Side-chain replacements in a nanobody against PH0883

The target is the iron-sulfur cluster assembly SufBD family protein PH0883 from Pyrococcus horikoshii.

Target sequence: MLLNGEDGSMTIKINHVKEYEALVEIYKKEGLDTSLFGNRIAAIIISGDKIIGLNSVPGVKIRGEEVENGVKADIEIADNVKLPFPIHLCTGYLRSEGYQKVIFNIKIGKNSIVKFTSHCIFPYAKDFSHEALTSIKVGENSWVSYEDEHIHGEGVRMISKTEIELNKNARYTGKFSLTKHRAKELKLEMIANLGERSVLELESKVKAVKDDSVEVREVAYLKGAYSRANLKSTVIAFDEARANVVNEAYGFGDYAKGHVECHEIVKGNADVQTVPLLRVKNDKAELTHEASIGRINEAQLMQLMAKGLTDEEATELIIRGLLGEY

Starting nanobody, numbered sequentially along the chain: EVQLVESGGGLVQPGGSLTLSCAASGFTFSKYTLGWYRQAPGKKRELVAGIVHGGSTEYMDSVEGRFTISRDNAKNSVYLQMNSLRAEDTAVYYCAARIWYQKNWDYWGQGTLVTVSS

The two are predicted to dock like this:
């Protein structure tokens, strides 16, 4: 079924009231911002393969289509739009088993400033596969931030692929976080194409525990002159977890400047591999890479615990010492 | 079946000494970190001393210099030598074992009472 946010009016359309209320309660329980469900927030609220809430605001048009096992949504921001509140993307799955595919096509016009707040909410998942495909096109001189924080149960298998296109003077700041809940199996891929004088900042933070398997790939094509990218991946891996991080930067434009950072903290038998791929295709481009892999020392952990810290507190303090504030 | 059995507690005068022992069975002792915890009435359980599987030792500030933790992997035992005992050392002492990278101590003993009074 196709559902549209009408013409940018502040209208909330809520289907499946009980399921909508359950998502709000999960936000409360997890300390997420419940004001994102307010009347002034452009939003699409998804549960399973249903659109259960839809709101548009002036300058933002959201059209949704219910498809097999999921939802496809088109989100368009007009030229010269500066929103005082974030656009809310809520993707829920409240059953313990199944499959969900979500496709977001996001287009931002020229001279616009917008923030997206995205949450994937899978608290009861025990055997659940989630596939997310996101396309983001940012018009000239626009500034976009996109923050994504996930709530997962113990059995989520997630594949997330994001493509970002930045036009002249566009800026994009993206943050992904899955550190408070089980990663289990995560494949995260972000590919960005940078136009002239555009700026990209991507930051991903993942904690892998038990037997979790994490793959992260972040790619920046610095095509335009004076384009700039900073790709930052932080992976904390405990127990028997495995993580593979591939960060790529390609310098095509005159005076393009890219920086790739990988920071990993390992405790126990976890295995982390980092692979940087930097290719300078223009003698006026500059690409740099920094990586650090730290291992938590057992004696240092015991020393802090003897000072009265719990294992969790001591571990966190050691991680902060290795990474700073992460 | 995993067991940690403490012994050596009792009544002692201030300035005296005791040796606590903990005999372990049912797990690969040499791969575990061992610790002694204590709990006085109305107080939180606190880590007194720890010894990692590689042999390094750590102590809470108030017992450092007075208490010594040691282990004998051949006998599957961990010890706490307590010297210069003070009234504030009165507590039930517990032996505990963990794989060092896990958040929690996997195994605990039943406890042995140490009373320091004149």
């Amino acid at each position: 079924m196709l559902l549209n946010g009408e013409d940018g009016s502040m209208t909330i359309k809520i289907n499946h009231v009980k399921e909508y209320e359950a998502l709000v309660e999960i936000y409360k329980k997890e300390g997420l911002d419940t004001s994102l469900f307010g009347n002034r927030i452009a939003a699409i609220i998804i549960s399973g393969d249903k659109i259960i809430g839809l709101n548009s605001v002036p300058g933002v048009k959201i059209r949704g289509e219910e498809v097999e096992n999921g939802v496809k949504a088109d989100i368009e921001i007009a030229d010269n739009v500066k929103l005082p509140f974030p656009i809310h993307l809520c993707t829920g799955y409240l059953r313990s088993e199944g499959y969900q595919k979500v496709i977001f096509n996001i287009k931002i016009g020229k001279n616009s400033i917008v923030k997206f707040t995205s949450h994937c909410i899978f608290p009861y998942a025990k055997d659940f596969s989630h596939e997310a495909l996101t396309s983001i096109k940012v018009g000239e001189n626009s500034w976009v931030s996109y923050e994504d924080e996930h709530i997962h149960g113990e059995g989520v298998r997630m594949i997330s692929k994001t493509e970002i296109e930045l036009n002249k003077n566009a800026r994009y700041t993206g943050k992904f976080s899955l550190t408070k809940h089980r990663a289990k199996e995560l494949k995260l891929e972000m590919i960005a194409n940078l136009g002239e004088r555009s700026v990209l900042e991507l930051e991903s933070k993942v904690k892998a525990v038990k037997d979790d398997s994490v793959e992260v790939r972040e790619v920046a094509y610095l095509k335009g002159a004076y384009s700039r990218a900073n790709l930052k991946s932080t992976v904390i891996a405990f127990d028997e977890a495995r993580a593979n991080v591939v960060n790529e930067a390609y310098g095509f434009g005159d005076y393009a400047k890219g920086h790739v950072e990988c920071h990993e903290i390992v405790k126990g038998n976890a295995d982390v591999q980092t692979v940087p791929l930097l290719r300078v295709k223009n003698d006026k481009a500059e690409l740099t890479h920094e990586a650090s892999i730290g291992r938590i020392n057992e004696a240092q952990l015991m020393q802090l615990m003897a000072k009265g810290l719990t294992d969790e507190e001591a571990t966190e303090l050691i991680i902060r010492g290795l990474l700073g504030e992460y | 079946e995993v067991q940690l059995v403490e012994s050596g507690g009792g009544l002692v005068q201030p300035g005296g000494s005791l040796t606590l022992s903990c005999a372990a069975s049912g797990f690969t002792f040499s791969k575990y970190t061992l610790g002694w915890y204590r709990q006085a009435p109305g107080k939180k359980r606190e880590l007194v001393a720890g010894i990692v599987h590689g042999g390094s030792t750590e102590y809470m500030d108030s017992v450092e210099g007075r208490f010594t933790i040691s282990r004998d992997n051949a006998k599957n035992s961990v010890y706490l030598q307590m010297n210069s005992l003070r009234a504030e050392d009165t507590a039930v002492y517990y032996c505990a074992a963990r794989i060092w990278y896990q958040k929690n101590w996997d195994y605990w003993g039943q406890g042995t009472l140490v009373t320091v009074s004149s």

Nothing here was measured: structures and outcomes alike are computed predictions.

Problem 1. Does V52S, in CDR2, make the starting nanobody a better binder?

Solution. No, it is predicted to be a worse one. Neither version is placed reliably on the target, so contacts cannot explain why. The starting design remains the parent, the best design so far, on which each step builds.

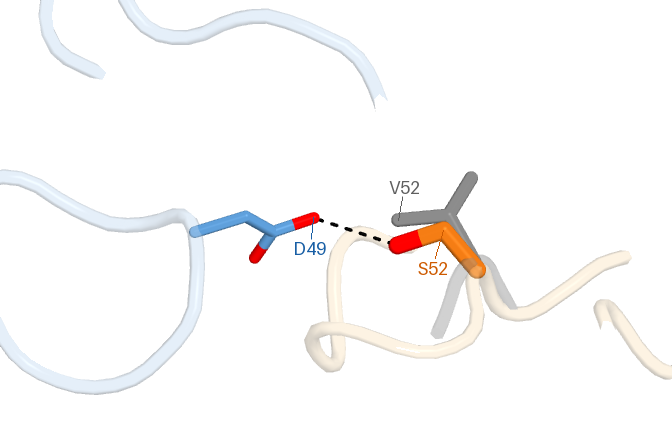
V52S near target Asp49, with the old binder overlaid on the new pose (old side chain gray, new orange, target blue). The close-ups each come from a single predicted structure, whose polar contacts are dashed; the text goes by what most predictions agree on, which may be fewer bonds.

Problem 2. Were the binder to carry V52N and E58Y, both in CDR2, how would it fare against the parent?

Solution. Likely worse. The pair adds a polar amide and trades an acid for an aromatic ring, but there is still no trustworthy pose to interpret. Neither replacement is kept.

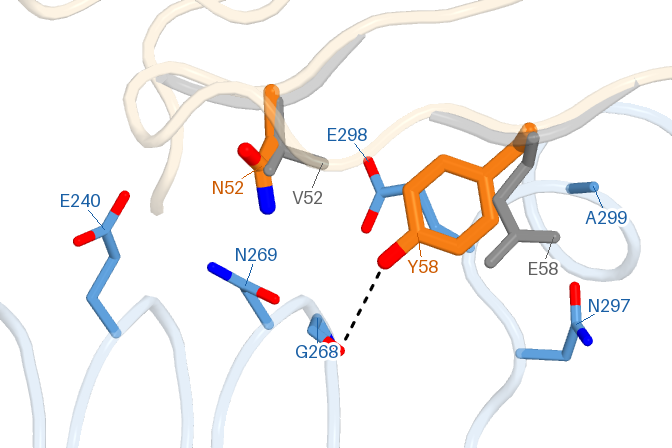
V52N and E58Y near target Glu240, Asn269 and Glu298, with the old binder overlaid on the new pose.

Problem 3. Is V52T with E58V bad news for binding?

Solution. No, very good news: predicted binding rises sharply, and a definite pose appears. Binder Thr52 rests against target Glu298, and binder Val58 lies on Met302 and Gln303 of the same target helix. A compact hydrophobic side chain plausibly suits that methionine better than a carboxylate does, although the two replacements share the credit. This design becomes the parent.

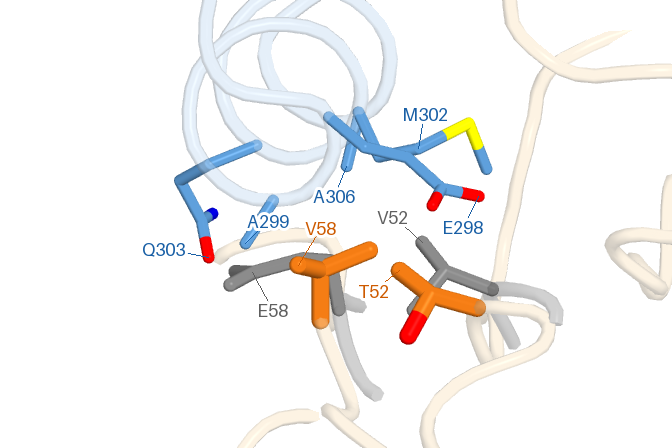
V52T and E58V beside target Glu298, Ala299, Met302, Gln303 and Ala306.

Problem 4. With H53M in CDR2, does the binder become less sticky?

Solution. No, it is modelled as about equally sticky. Binder His53 hydrogen-bonds to target Glu298, and methionine keeps a link through a backbone hydrogen bond, suggesting that the ring is dispensable. Elsewhere, binder Val58 and Lys103 gain packing while Tyr59 loses its backbone bond to target Gln303. The parent stays.

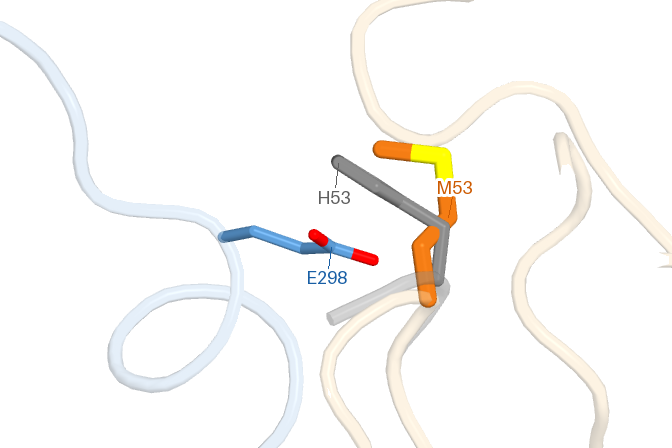
H53M beside target Glu298.

Problem 5. Do H53S and Y59E, both in CDR2, make a better binder?

Solution. No, the prediction hardly changes. Binder Ser53 only grazes target Glu298, and binder Glu59 brushes target Ala306, so both positions lose their hydrogen bonds. A new one from binder Tyr101 to target Glu240 may compensate. Neither replacement is carried forward.

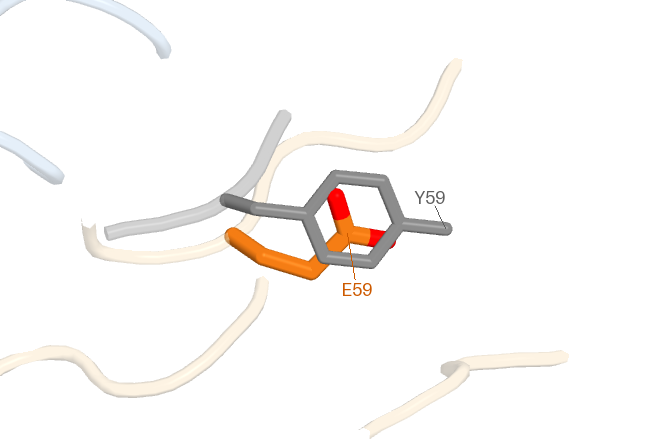
Y59E, with no target residue near enough to draw.

Problem 6. How would a binder carrying H53D in CDR2 and R98N in CDR3 compare with the parent?

Solution. It is predicted to fare far worse, with no dependable pose. Binder Arg98 lies against target Met305 and forms a salt bridge with target Asp311, a charge pairing that asparagine cannot make. Binder Asp53 would also put an acid beside target Glu298. Either could be responsible, and both are dropped.

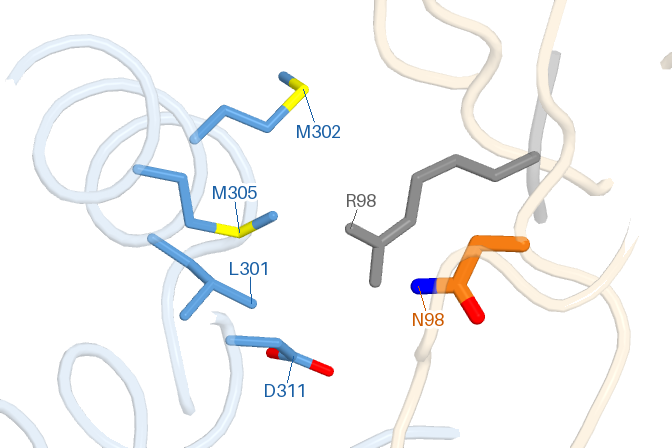
R98N among target Leu301, Met302, Met305 and Asp311.

Problem 7. Does V58K spell trouble for binding?

Solution. Yes, predicted binding suffers badly and the pose becomes uncertain. This single replacement shows that binder position 58 matters. Valine fits against target Met302 and Gln303, where a long, charged lysine is probably hard to accommodate. The parent keeps Val58.

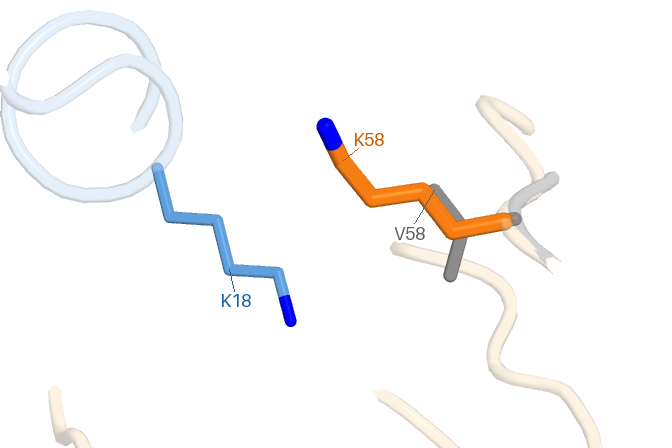
V58K near target Lys18, with the old binder overlaid on the new pose.

Problem 8. With H53R and S56T in CDR2, is the binder less sticky?

Solution. No, it is predicted to be stickier. Binder Arg53 makes both a salt bridge and a backbone hydrogen bond with target Glu298. Binder Thr56, one methyl group larger than serine, turns a glancing contact with target Ala299 into packing. Charge pairing and a closer fit may both help. In CDR3, Trp100 and Tyr101 gain contacts with target loops, while CDR2 Tyr59 loses its bond to target Gln303. Both replacements join the parent.

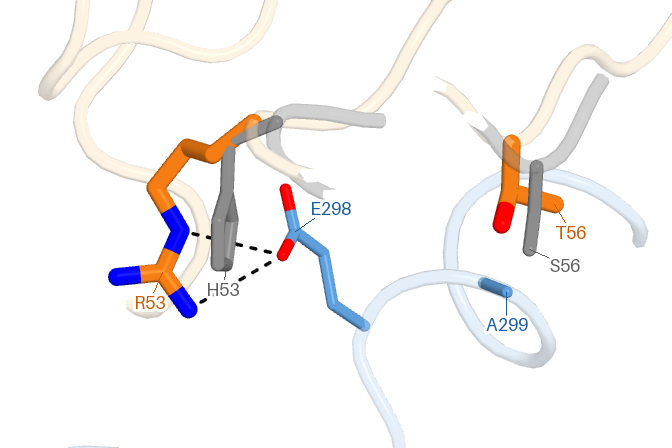
H53R and S56T beside target Glu298 and Ala299.

Problem 9. Do R98Q and W100Y, both in CDR3, improve the binder?

Solution. No, the computed result is far worse, with no reliable placement. Glutamine lacks the charge that pairs with target Asp311. Tyrosine is smaller than binder Trp100, which spans target Lys267, Gly268, Ile296, Glu298 and Leu301. This step cannot separate the two likely costs, and the parent stands.

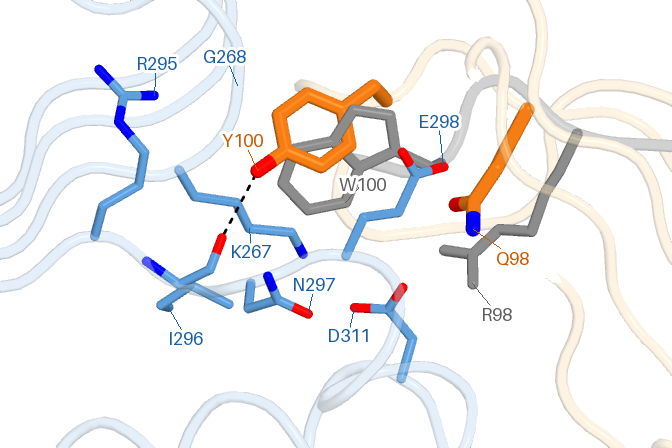
R98Q and W100Y near target Lys267, Gly268, Ile296, Glu298 and Asp311.

Problem 10. Were CDR3 to carry R98N and K103Y, how would the binder fare?

Solution. Likely far worse than the parent, and its pose is again in doubt. Binder Arg98 and Lys103 form salt bridges with target Asp311 and Glu312, respectively. Removing both positive charges presumably leaves this acidic patch without partners. Neither replacement is kept.

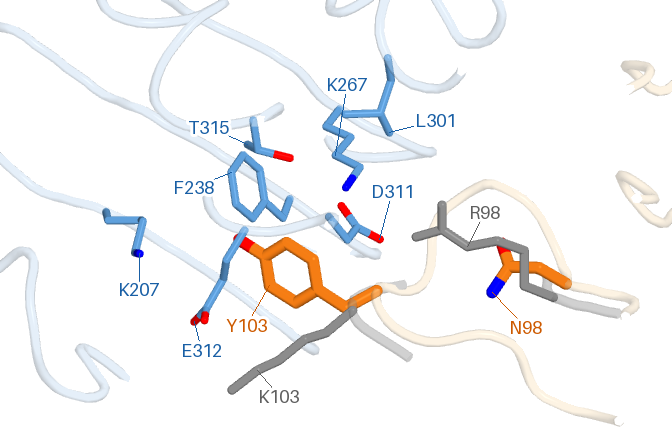
R98N and K103Y near target Lys267, Leu301, Asp311 and Glu312.

Problem 11. Are R98K and Q102R, in CDR3, bad news for binding?

Solution. No, modestly good news: predicted binding rises slightly. Binder Lys98 keeps the salt bridge to target Asp311 without arginine's packing against target Met305, suggesting that charge is what counts here. Binder Arg102, like the glutamine before it, only skims target Asp239 and Asp311. Extra positive charge near those acids may help, but the contacts do not clearly explain the gain. This design becomes the parent.

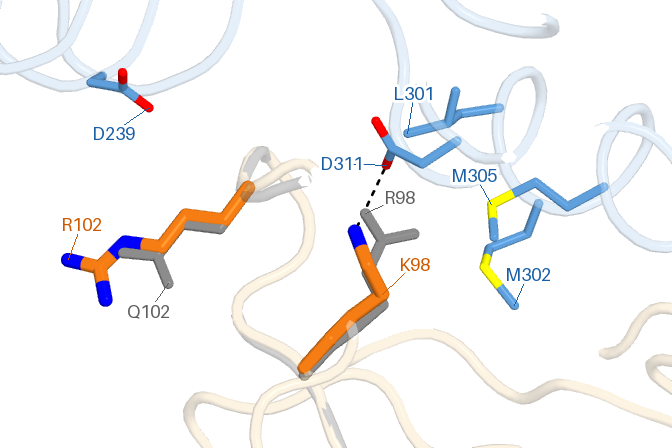
R98K and Q102R near target Asp239, Met305 and Asp311.

Problem 12. With T56V and Y59F in CDR2, does the binder lose stickiness?

Solution. No, it is expected to be about as sticky. Binder Val56 still sits against target Ala299, and binder Phe59 remains at the fringe of target Ala306. Each replacement removes a hydroxyl that apparently contributes little. The parent is unchanged.

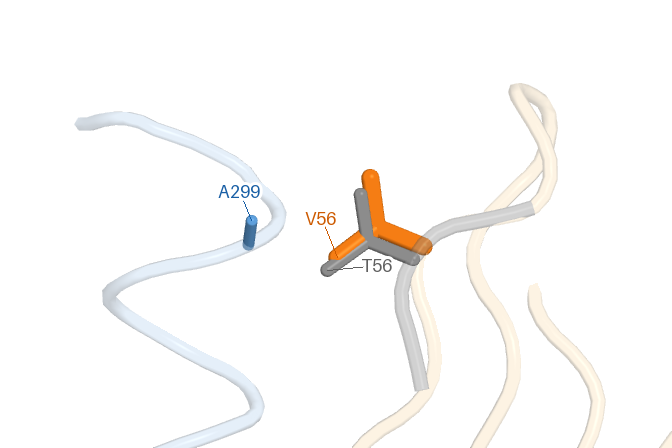
T56V beside target Ala299.

Problem 13. Do T56L and K98L make a better binder?

Solution. No, a far worse one in the prediction, without a settled pose. Leucine at binder position 98 cannot pair with target Asp311, and every step that removes this charge fares badly, though always alongside another replacement. Binder Leu56 might also be too bulky beside target Ala299. Both are discarded.

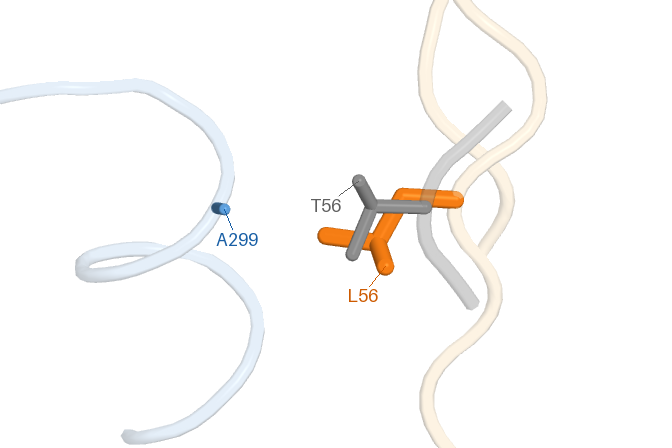
T56L beside target Ala299.

Problem 14. Were the binder to carry T52I, how would it compare with the parent?

Solution. Likely on par. Binder Ile52 keeps threonine's contacts with target Glu298 and Ala299 and also reaches target Met302. Binder Arg53 loses its hold on target Glu298, while binder Arg102 gains salt bridges to target Asp239 and Glu240. These shifts may cancel, and Thr52 stays.

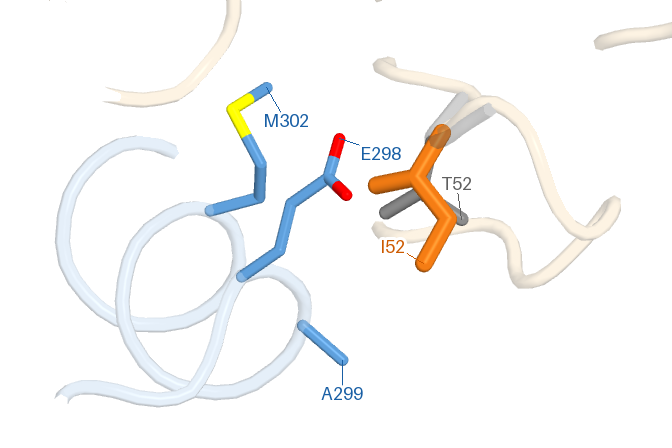
T52I beside target Glu298, Ala299 and Met302.

The best design overall comes from step 11 and carries V52T, H53R, S56T, E58V, R98K and Q102R. It is predicted to bind far better than the start, with moderate confidence in the modelled interface.

Final sequence: EVQLVESGGGLVQPGGSLTLSCAASGFTFSKYTLGWYRQAPGKKRELVAGITRGGTTVYMDSVEGRFTISRDNAKNSVYLQMNSLRAEDTAVYYCAAKIWYRKNWDYWGQGTLVTVSS

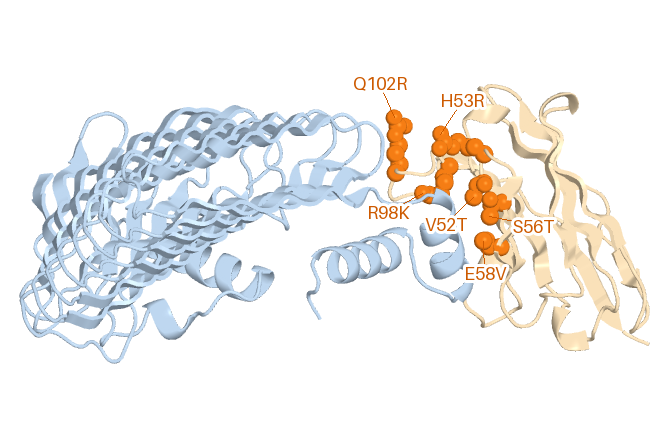
The final complex, with the target pale blue, the binder pale orange and side chains that differ from the start as orange spheres.

The predictions favor a binder that covers the target helix around Met302 and Met305 with nonpolar side chains, here Val58, Leu47 and Trp105. Valine is the best residue tried at binder position 58, and threonine or a similarly branched hydrophobic residue suits positions 52 and 56. The binder's aromatic Trp100 and Tyr101 extend the interface onto neighboring target loops, though neither is tested alone.

Around this core, the predictions favor complementary charges: lysine or arginine at binder position 98 for target Asp311, binder Lys103 near target Glu312, and arginine at the more tolerant position 53 for target Glu298. Binder position 59 appears permissive. The clearest thing to avoid is lysine at 58. Paired replacements also argue against an acid at 53 or 58, an uncharged residue at 98 and, less certainly, a smaller ring at 100.